A binder for this site has to cover a chemically mixed surface, where aromatic rings, small polar side chains and positively charged lysines share a helix, a strand and neighbouring loops. Burying the greasy groups is generally favourable, but any polar group stripped of water needs a new partner. The target is a DUF2325 domain-containing protein from Alicyclobacillus herbarius, possibly a single domain of it, and the binder is a 76-residue minibinder. Every structure and effect on binding described here comes from computation, not experiment.

Target sequence: MDVIEELESKKRKGPTQEHFPLEGKCVLVVGDESHAAEYRTIVEAQGAEFDFLPGFKKDRSTASKLAAADGIVFITAYASHIKFHALKATEKCSVLVSQAGLGAFSKGIEELGRKFMQEETKMLMAK

Starting binder: SKGMSKKEKKYFVEWIELQPQFVLDNGEVPPYNDEEDDGKFPEVDKELFRLMKENKDKMSEEVKKKIIEKIKKLLQ

Backbone model:
């Protein structure tokens, strides 16, 4: 009983508590297409919907995907300045990831969650 | 055709600053891919990546700033 309860507690406290800011949100990742499956796994583990834009490929859905997203993770080395202009024009909640690797991406997802929490708190406190 | 608006230039400069920062943080040059970029400043992008490649092993805050300053002059 204790082992089962402990496992359920870790399951309940870990991913759910750490990413409830992203649960039900649409997270758009702009970056390296060869890692899209790994990005999806990380984003969906947070309870979020995953969407993706290849950072260097022409994509007519760029504006609509940026507009539909609740939050954006932008991988700076794997995206063109055209994608960066589009990101900045939206003024949406976003995180820039400047390090290579999935560890840095995971930290970027955590930061996005913190930004959502901070934004909600500011709205409640500031009036 | 026409030159950049103030806002377009600001965002382009911000993106330019992120590229050598990546080199400083990772010791690697970001991939250069021009498949999407039929943009307004292909010579600027080419020079930026050339400078990052030349200075990869000695990248520092000072070198990064010098690269960025050189690239900003090409935008004038």
């Amino acid at each position: 009983m204790d082992v089962i309860e402990e496992l359920e507690s870790k399951k309940r406290k870990g991913p759910t508590q750490e990413h409830f800011p992203l649960e039900g949100k649409c997270v758009l990742v702009v970056g390296d297409e060869s890692h899209a499956a790994e990005y999806r796994t990380i984003v969906e583990a947070q309870g979020a919907e995953f969407d993706f834009l290849p950072g260097f490929k022409k994509d007519r859905s760029t504006a609509s995907k940026l507009a539909a997203a609740d939050g954006i993770v932008f991988i700076t080395a794997y995206a063109s300045h055209i994608k960066f202009h589009a990101l900045k024009a939206t003024e949406k909640c976003s995180v820039l990831v400047s390090q290579a690797g999935l560890g840095a991406f995971s930290k970027g997802i955590e930061e996005l969650g913190r930004k959502f929490m901070q934004e909600e708190t500011k709205m409640l406190m500031a009036k | 055709s026409k030159g950049m608006s103030k806002k377009e230039k600001k965002y382009f400069v911000e993106w330019i600053e992120l590229q050598p920062q990546f080199v400083l943080d990772n010791g690697e040059v970001p991939p250069y891919n021009d498949e999407e970029d039929d943009g307004k400043f292909p010579e600027v992008d080419k020079e930026l990546f050339r400078l990052m490649k030349e200075n990869k092993d000695k990248m520092s805050e000072e070198v990064k700033k010098k690269i960025i300053e050189k690239i900003k002059k090409l935008l004038q």

Each design is compared with the parent, the best binder up to that point. Substitutions are always in the binder.

## Design 1: positions 11 and 19

Q: In the binder's first helix, Y11 rests against target H85 and K88, while Q19 grazes target T76 and A77. What is the predicted impact of Y to R at position 11 with Q to A at position 19?

A: Predicted binding strength falls sharply, so the parent stays. No reliable complex emerges. Arginine beside target K88 may bring charge repulsion, though losing the glutamine could also matter.

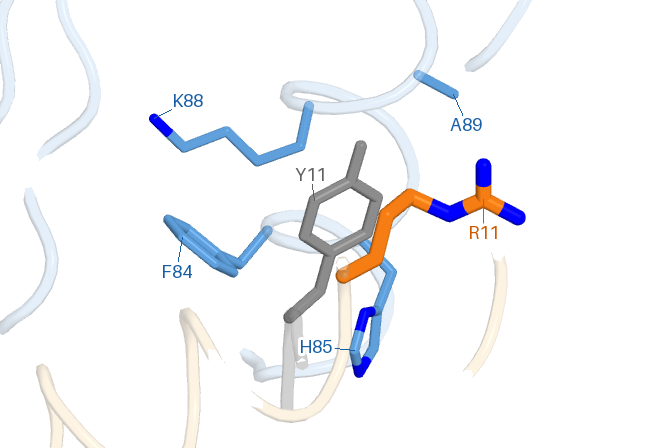
Y to R at position 11 near target F84, H85, K88 and A89, with the old side chain gray, the new one orange and target residues blue. Only one of the repeated predictions is pictured each time, with dashes for its possible hydrogen bonds; the discussion ignores those that don't recur across predictions.

## Design 2: positions 12 and 37

Q: Binder F12 lies against target H81, and loop residue D37 has no stable target partner. How is modelled binding affected by F to Y at position 12 with D to T at position 37?

A: Positively, and this becomes the parent. Y12 keeps the H81 contact, T37 joins it there, and binder D38 gains a salt bridge to target K58. Threonine may settle the loop against the target, but the two substitutions are not tested separately.

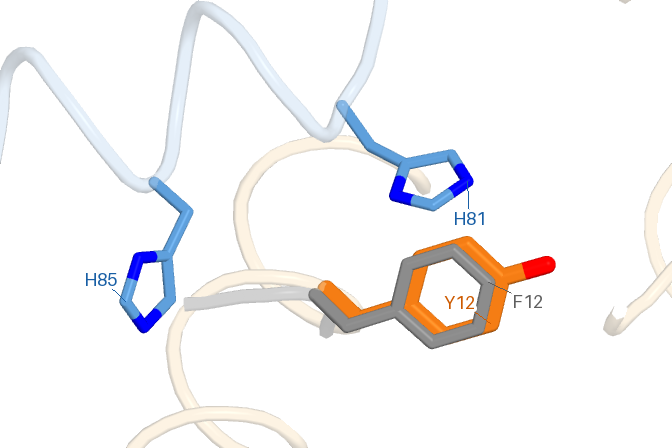
F to Y at position 12, with target H81 and H85.

## Design 3: positions 14 and 18

Q: Binder E14 touches target F84 and forms a salt bridge with K88; binder L18 contacts target T76 and F84. Is the predicted effect of E to D at position 14 with L to V at position 18 positive, negative or null?

A: Strongly negative, and the parent is kept. The binder's placement becomes uncertain. Both replacements keep their chemical class but are shorter and less suited to a helix, so reach or helix stability may suffer.

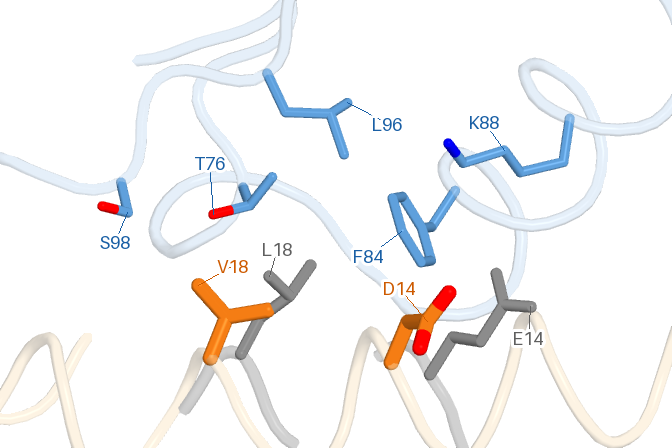
L to V at position 18 and E to D at position 14, with target T76, F84, K88, L96 and S98.

## Design 4: positions 12 and 36

Q: Binder Y12 contacts target H81. In the binder's loop, E36 hydrogen-bonds to target S80, pairs with K83, and lies along K57, K58 and I82. Would Y to R at position 12 with E to I at position 36 make modelled binding better or worse?

A: Much worse, so neither is kept. The model finds no dependable arrangement. Isoleucine cannot supply the polar bonds of E36, and arginine gives up an aromatic ring, so either could be responsible.

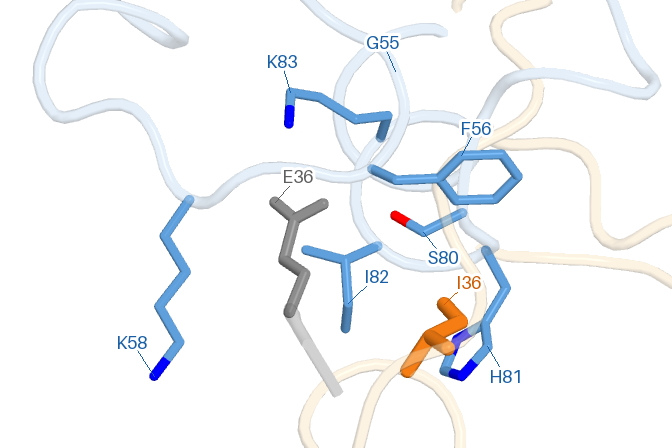
E to I at position 36, overlaid on the earlier pose, with target F56, K58, S80, I82 and K83.

## Design 5: positions 11 and 36

Q: Binder Y11 meets target H85 and K88, and binder E36 bonds with target S80 and K83. Could you say whether Y to W at position 11 with E to P at position 36 is predicted to be favourable?

A: No, it is predicted to be highly unfavourable, and the parent stands. W11 keeps the old contacts and adds target A89, whereas P36 only brushes K58. The lost polar bonds at position 36 are the likelier cause.

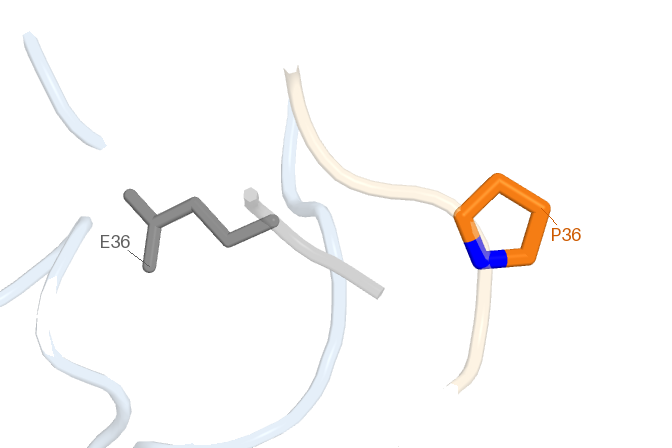
E to P at position 36, with the old binder overlaid on the new pose and no target residue close enough to draw.

## Design 6: positions 33 and 35

Q: In the binder's loop, N33 sits against target F56, and E35 skims target F56, K57 and K58. Does N to F at position 33 with E to L at position 35 strengthen predicted binding?

A: No, predicted binding gets far weaker, and both are dropped. No trustworthy pose results. Greasy side chains might disturb this polar loop, and leucine removes a negative charge near the target's lysines.

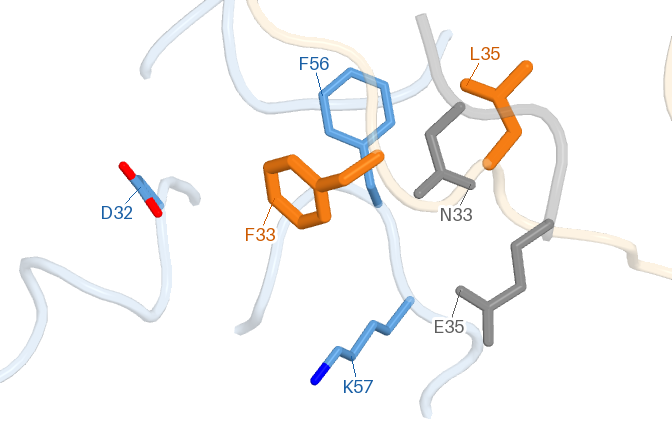
E to L at position 35 and N to F at position 33, with target D32, F56 and K57.

## Design 7: positions 15 and 31

Q: Binder W15 hydrogen-bonds to the backbone of target A79 and nestles against S80, H81 and F84. Binder P31 contacts target F56, A77 and Y78. What impact is expected from W to E at position 15 with P to D at position 31?

A: Expected binding strength drops steeply, leaving the parent in place. The complex cannot be modelled with confidence. Both substitutions replace rings with acids, which are probably costly to bury against these largely nonpolar surfaces.

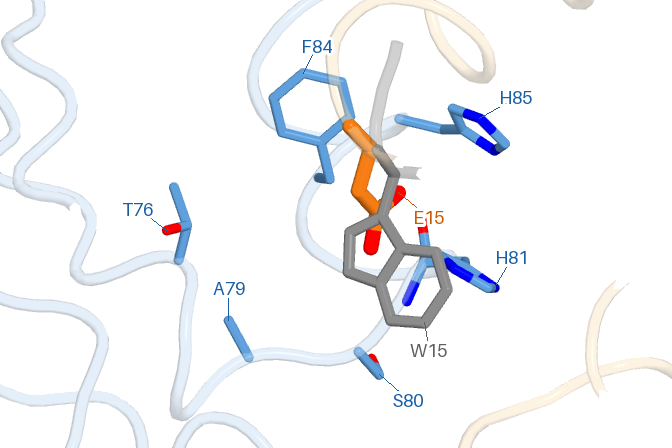
W to E at position 15, with target A79, S80, H81 and F84.

## Design 8: positions 8 and 36

Q: Binder E8 touches target H85, while binder E36 bonds with target S80 and K83. How is computed binding affected by E to I at position 8 with E to M at position 36?

A: Very negatively, so the parent is unchanged. The binding geometry is left in doubt. Methionine roughly matches glutamate's length but cannot form its salt bridge, although the substitution at position 8 may contribute too.

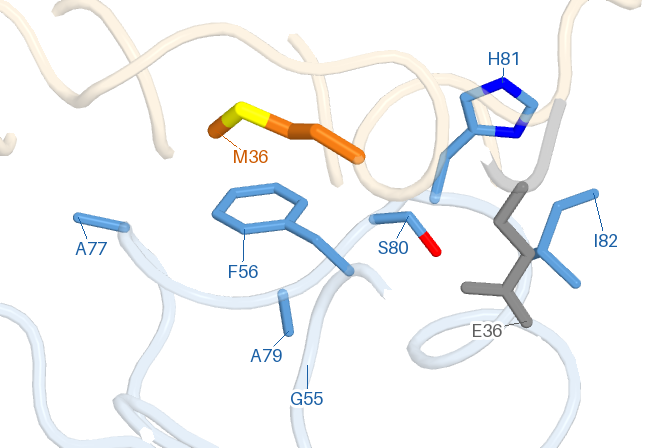
E to M at position 36, overlaid on the earlier pose, with target F56, S80, H81 and I82.

## Design 9: positions 17 and 36

Q: Binder E17 has no lasting target contact, and binder E36 engages target S80 and K83. Is the predicted effect of E to K at position 17 with E to D at position 36 positive, negative or null?

A: Positive, making this the new parent. D36 keeps both polar bonds and adds a backbone-to-backbone hydrogen bond with target F56, while binder T37 gains contact with target I82. The shorter acid may draw the loop closer. K17 still has no target partner, but an indirect contribution remains possible.

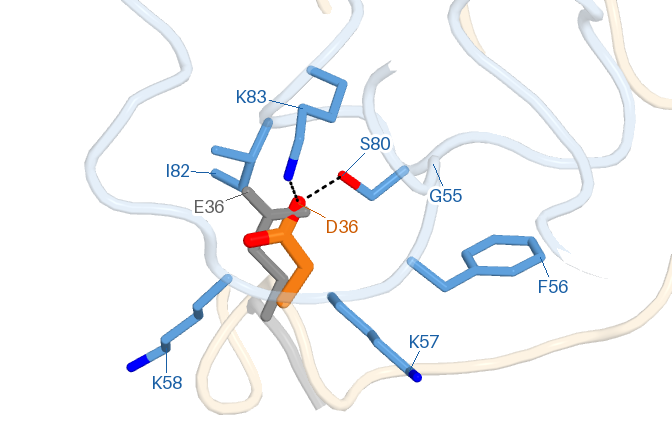
E to D at position 36, with target F56, K57, K58, S80 and K83.

## Design 10: position 16

Q: Binder I16, in the first helix, makes no consistent contact with the target. Would I to A at position 16 make modelled binding better or worse?

A: Better, and it is carried forward. A16 has no target partner either. Elsewhere, binder Q19 gains a hydrogen bond to the backbone of target T76 and binder D45 gains one to target H81, while binder D36 and T37 lose touch with target I82. The effect appears indirect: small, helix-friendly alanine may let the binder settle differently.

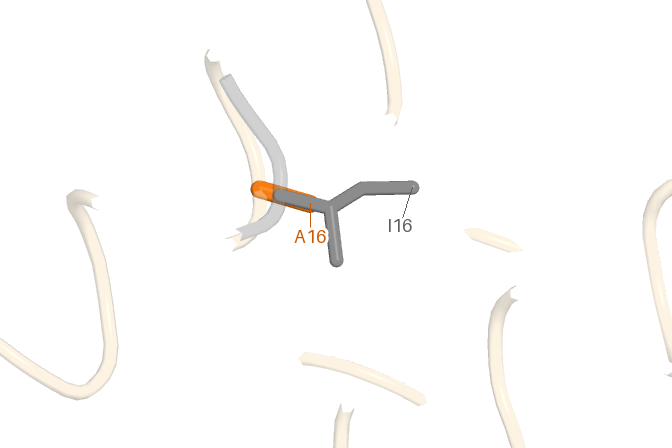
I to A at position 16, with no target residue close enough to draw.

## Design 11: positions 14 and 25

Q: Binder E14 contacts target F84 and pairs with K88; binder D25 hydrogen-bonds to target S98 and touches Q99. Is E to W at position 14 with D to R at position 25 predicted to be a favourable change?

A: No, the prediction is very unfavourable, and the parent remains. No credible docking is found. Each substitution trades an acid for something bulkier, so lost polar bonds or crowding could explain it.

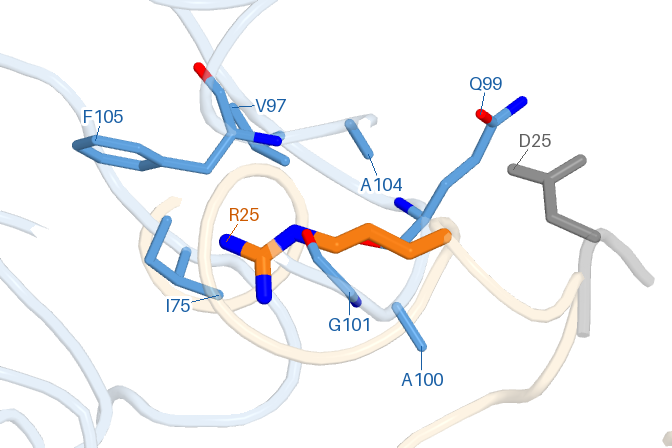
D to R at position 25, overlaid on the earlier pose, with target V97, Q99, A100 and G101.

## Design 12: positions 36 and 37

Q: Binder D36 bonds with target S80 and K83, and binder T37 leans on target H81. Does D to E at position 36 with T to D at position 37 strengthen modelled binding?

A: No, modelled binding weakens greatly, so these reversions are discarded. E36 keeps the polar bonds, but D37 finds no partner. Binder D38 loses its salt bridge to target K58, and binder K40 and D45 lose hydrogen bonds to target H81. This points toward position 37, without isolating it.

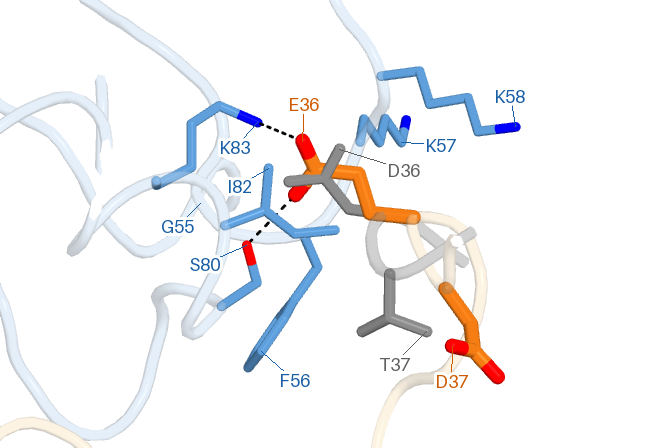
D to E at position 36 and T to D at position 37, with target F56, K58, S80 and K83.

## Design 13: position 22

Q: Binder F22, in the first helix, covers target A77, S98 and A100. What is the predicted impact of F to V at position 22?

A: Predicted binding strength decreases greatly, and the parent is retained. This substitution alone leaves the pose unreliable. Valine is nonpolar too, but probably too small to cover the surface that the ring spans.

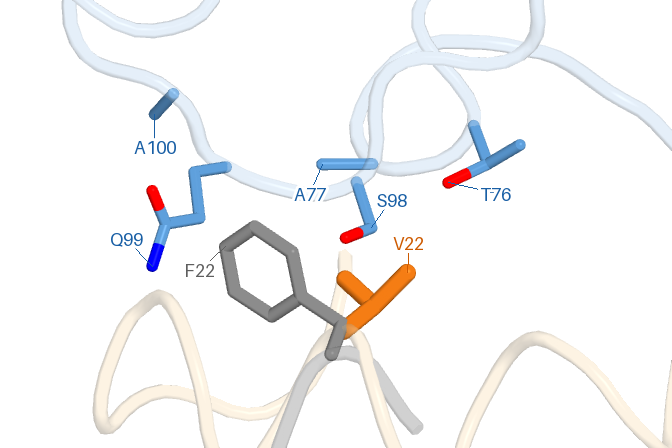
F to V at position 22, with target A77, S98 and A100.

## Design 14: positions 18 and 40

Q: Binder L18 fits against target T76, F84 and L96, and the backbone of binder K40 hydrogen-bonds to target H81. How is expected binding affected by L to K at position 18 with K to P at position 40?

A: Very negatively, and neither is adopted. The model cannot place the binder securely. Lysine would bring charge into a greasy patch, while proline may distort the loop's backbone.

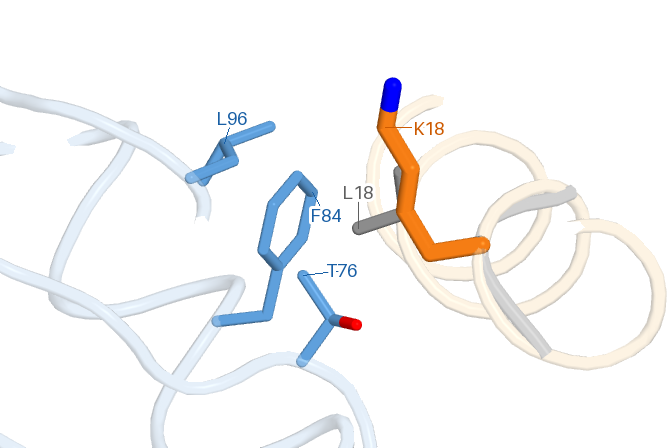
L to K at position 18, overlaid on the earlier pose, with target T76, F84 and L96.

## Design 15: positions 25 and 35

Q: Binder D25 hydrogen-bonds to target S98 and touches Q99, while binder E35 lightly contacts target F56, K57 and K58. Is the computed effect on affinity of D to G at position 25 with E to A at position 35 positive, negative or null?

A: Strongly negative, so the parent stays. Neither new residue holds a target contact. Binder F22 loses target A77 and A100, and binder N26 loses its bond to the target's S98 backbone. Binder Y11 gains target F84, and the binder's L18 backbone bonds to target T76 and S98. The helix seems to shift, perhaps because glycine loosens it.

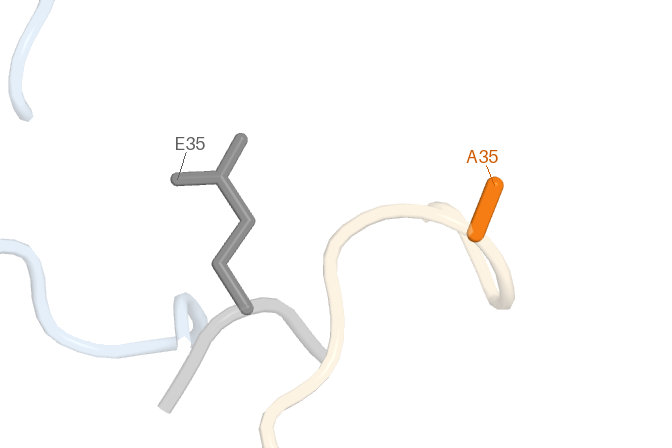
E to A at position 35, with the old binder overlaid on the new pose and no target residue close enough to draw.

## Design 16: positions 36 and 37

Q: Binder D36 bonds with target S80 and K83, beside binder T37 on target H81. Would D to G at position 36 with T to E at position 37 make predicted binding better or worse?

A: Far worse, and the parent is kept. G36 only grazes target K58. E37 takes over the bonds to target S80 and K83 but leaves H81, which also loses its hydrogen bonds from binder K40 and D45. Moving the acid along by one residue apparently pulls the loop out of position.

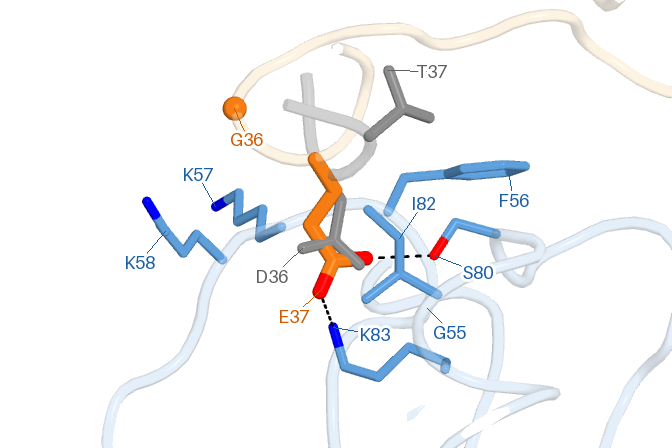
D to G at position 36 and T to E at position 37, with target F56, K57, S80, I82 and K83.

## The final binder

Design 10 is the best overall, with a confidently modelled interface and far better predicted binding than the start. It carries F to Y at position 12, I to A at position 16, E to K at position 17, E to D at position 36 and D to T at position 37.

Final binder: SKGMSKKEKKYYVEWAKLQPQFVLDNGEVPPYNDEDTDGKFPEVDKELFRLMKENKDKMSEEVKKKIIEKIKKLLQ

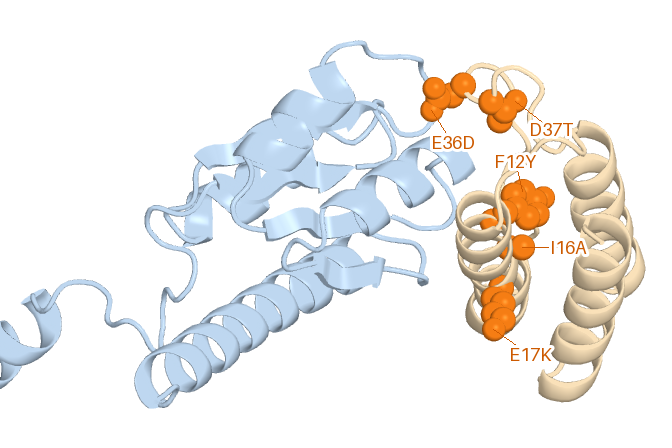
The final complex, with the target pale blue, the binder pale orange and side chains that differ from the start as orange spheres.

## What this target wants

Along the binder's first helix, the predictions favor large nonpolar side chains: W15 against target H81 and F84, L18 against T76, F84 and L96, and F22 over A77, S98 and A100. Aromatic Y11 and Y12 flank them. Polar binder residues complete this face, with E14 pairing with target K88, Q19 bonding to T76, and D25 and N26 engaging the stretch from S98 to A100.

In the binder's loop, they favor an acid at position 36 for target S80 and K83, with aspartate in the best design. Beside it sit a small, neutral T37 at target H81 and an acidic D38 at K58, while binder P31 and N33 cover target F56. Just off the interface, alanine is preferred to isoleucine at position 16.

The predictions argue against shrinking or charging the nonpolar anchors, removing the acids at positions 14, 25, 35 and 36, or placing one at position 37. Only positions 16 and 22 are tested alone, so the other preferences are inferred from paired substitutions and modelled contacts.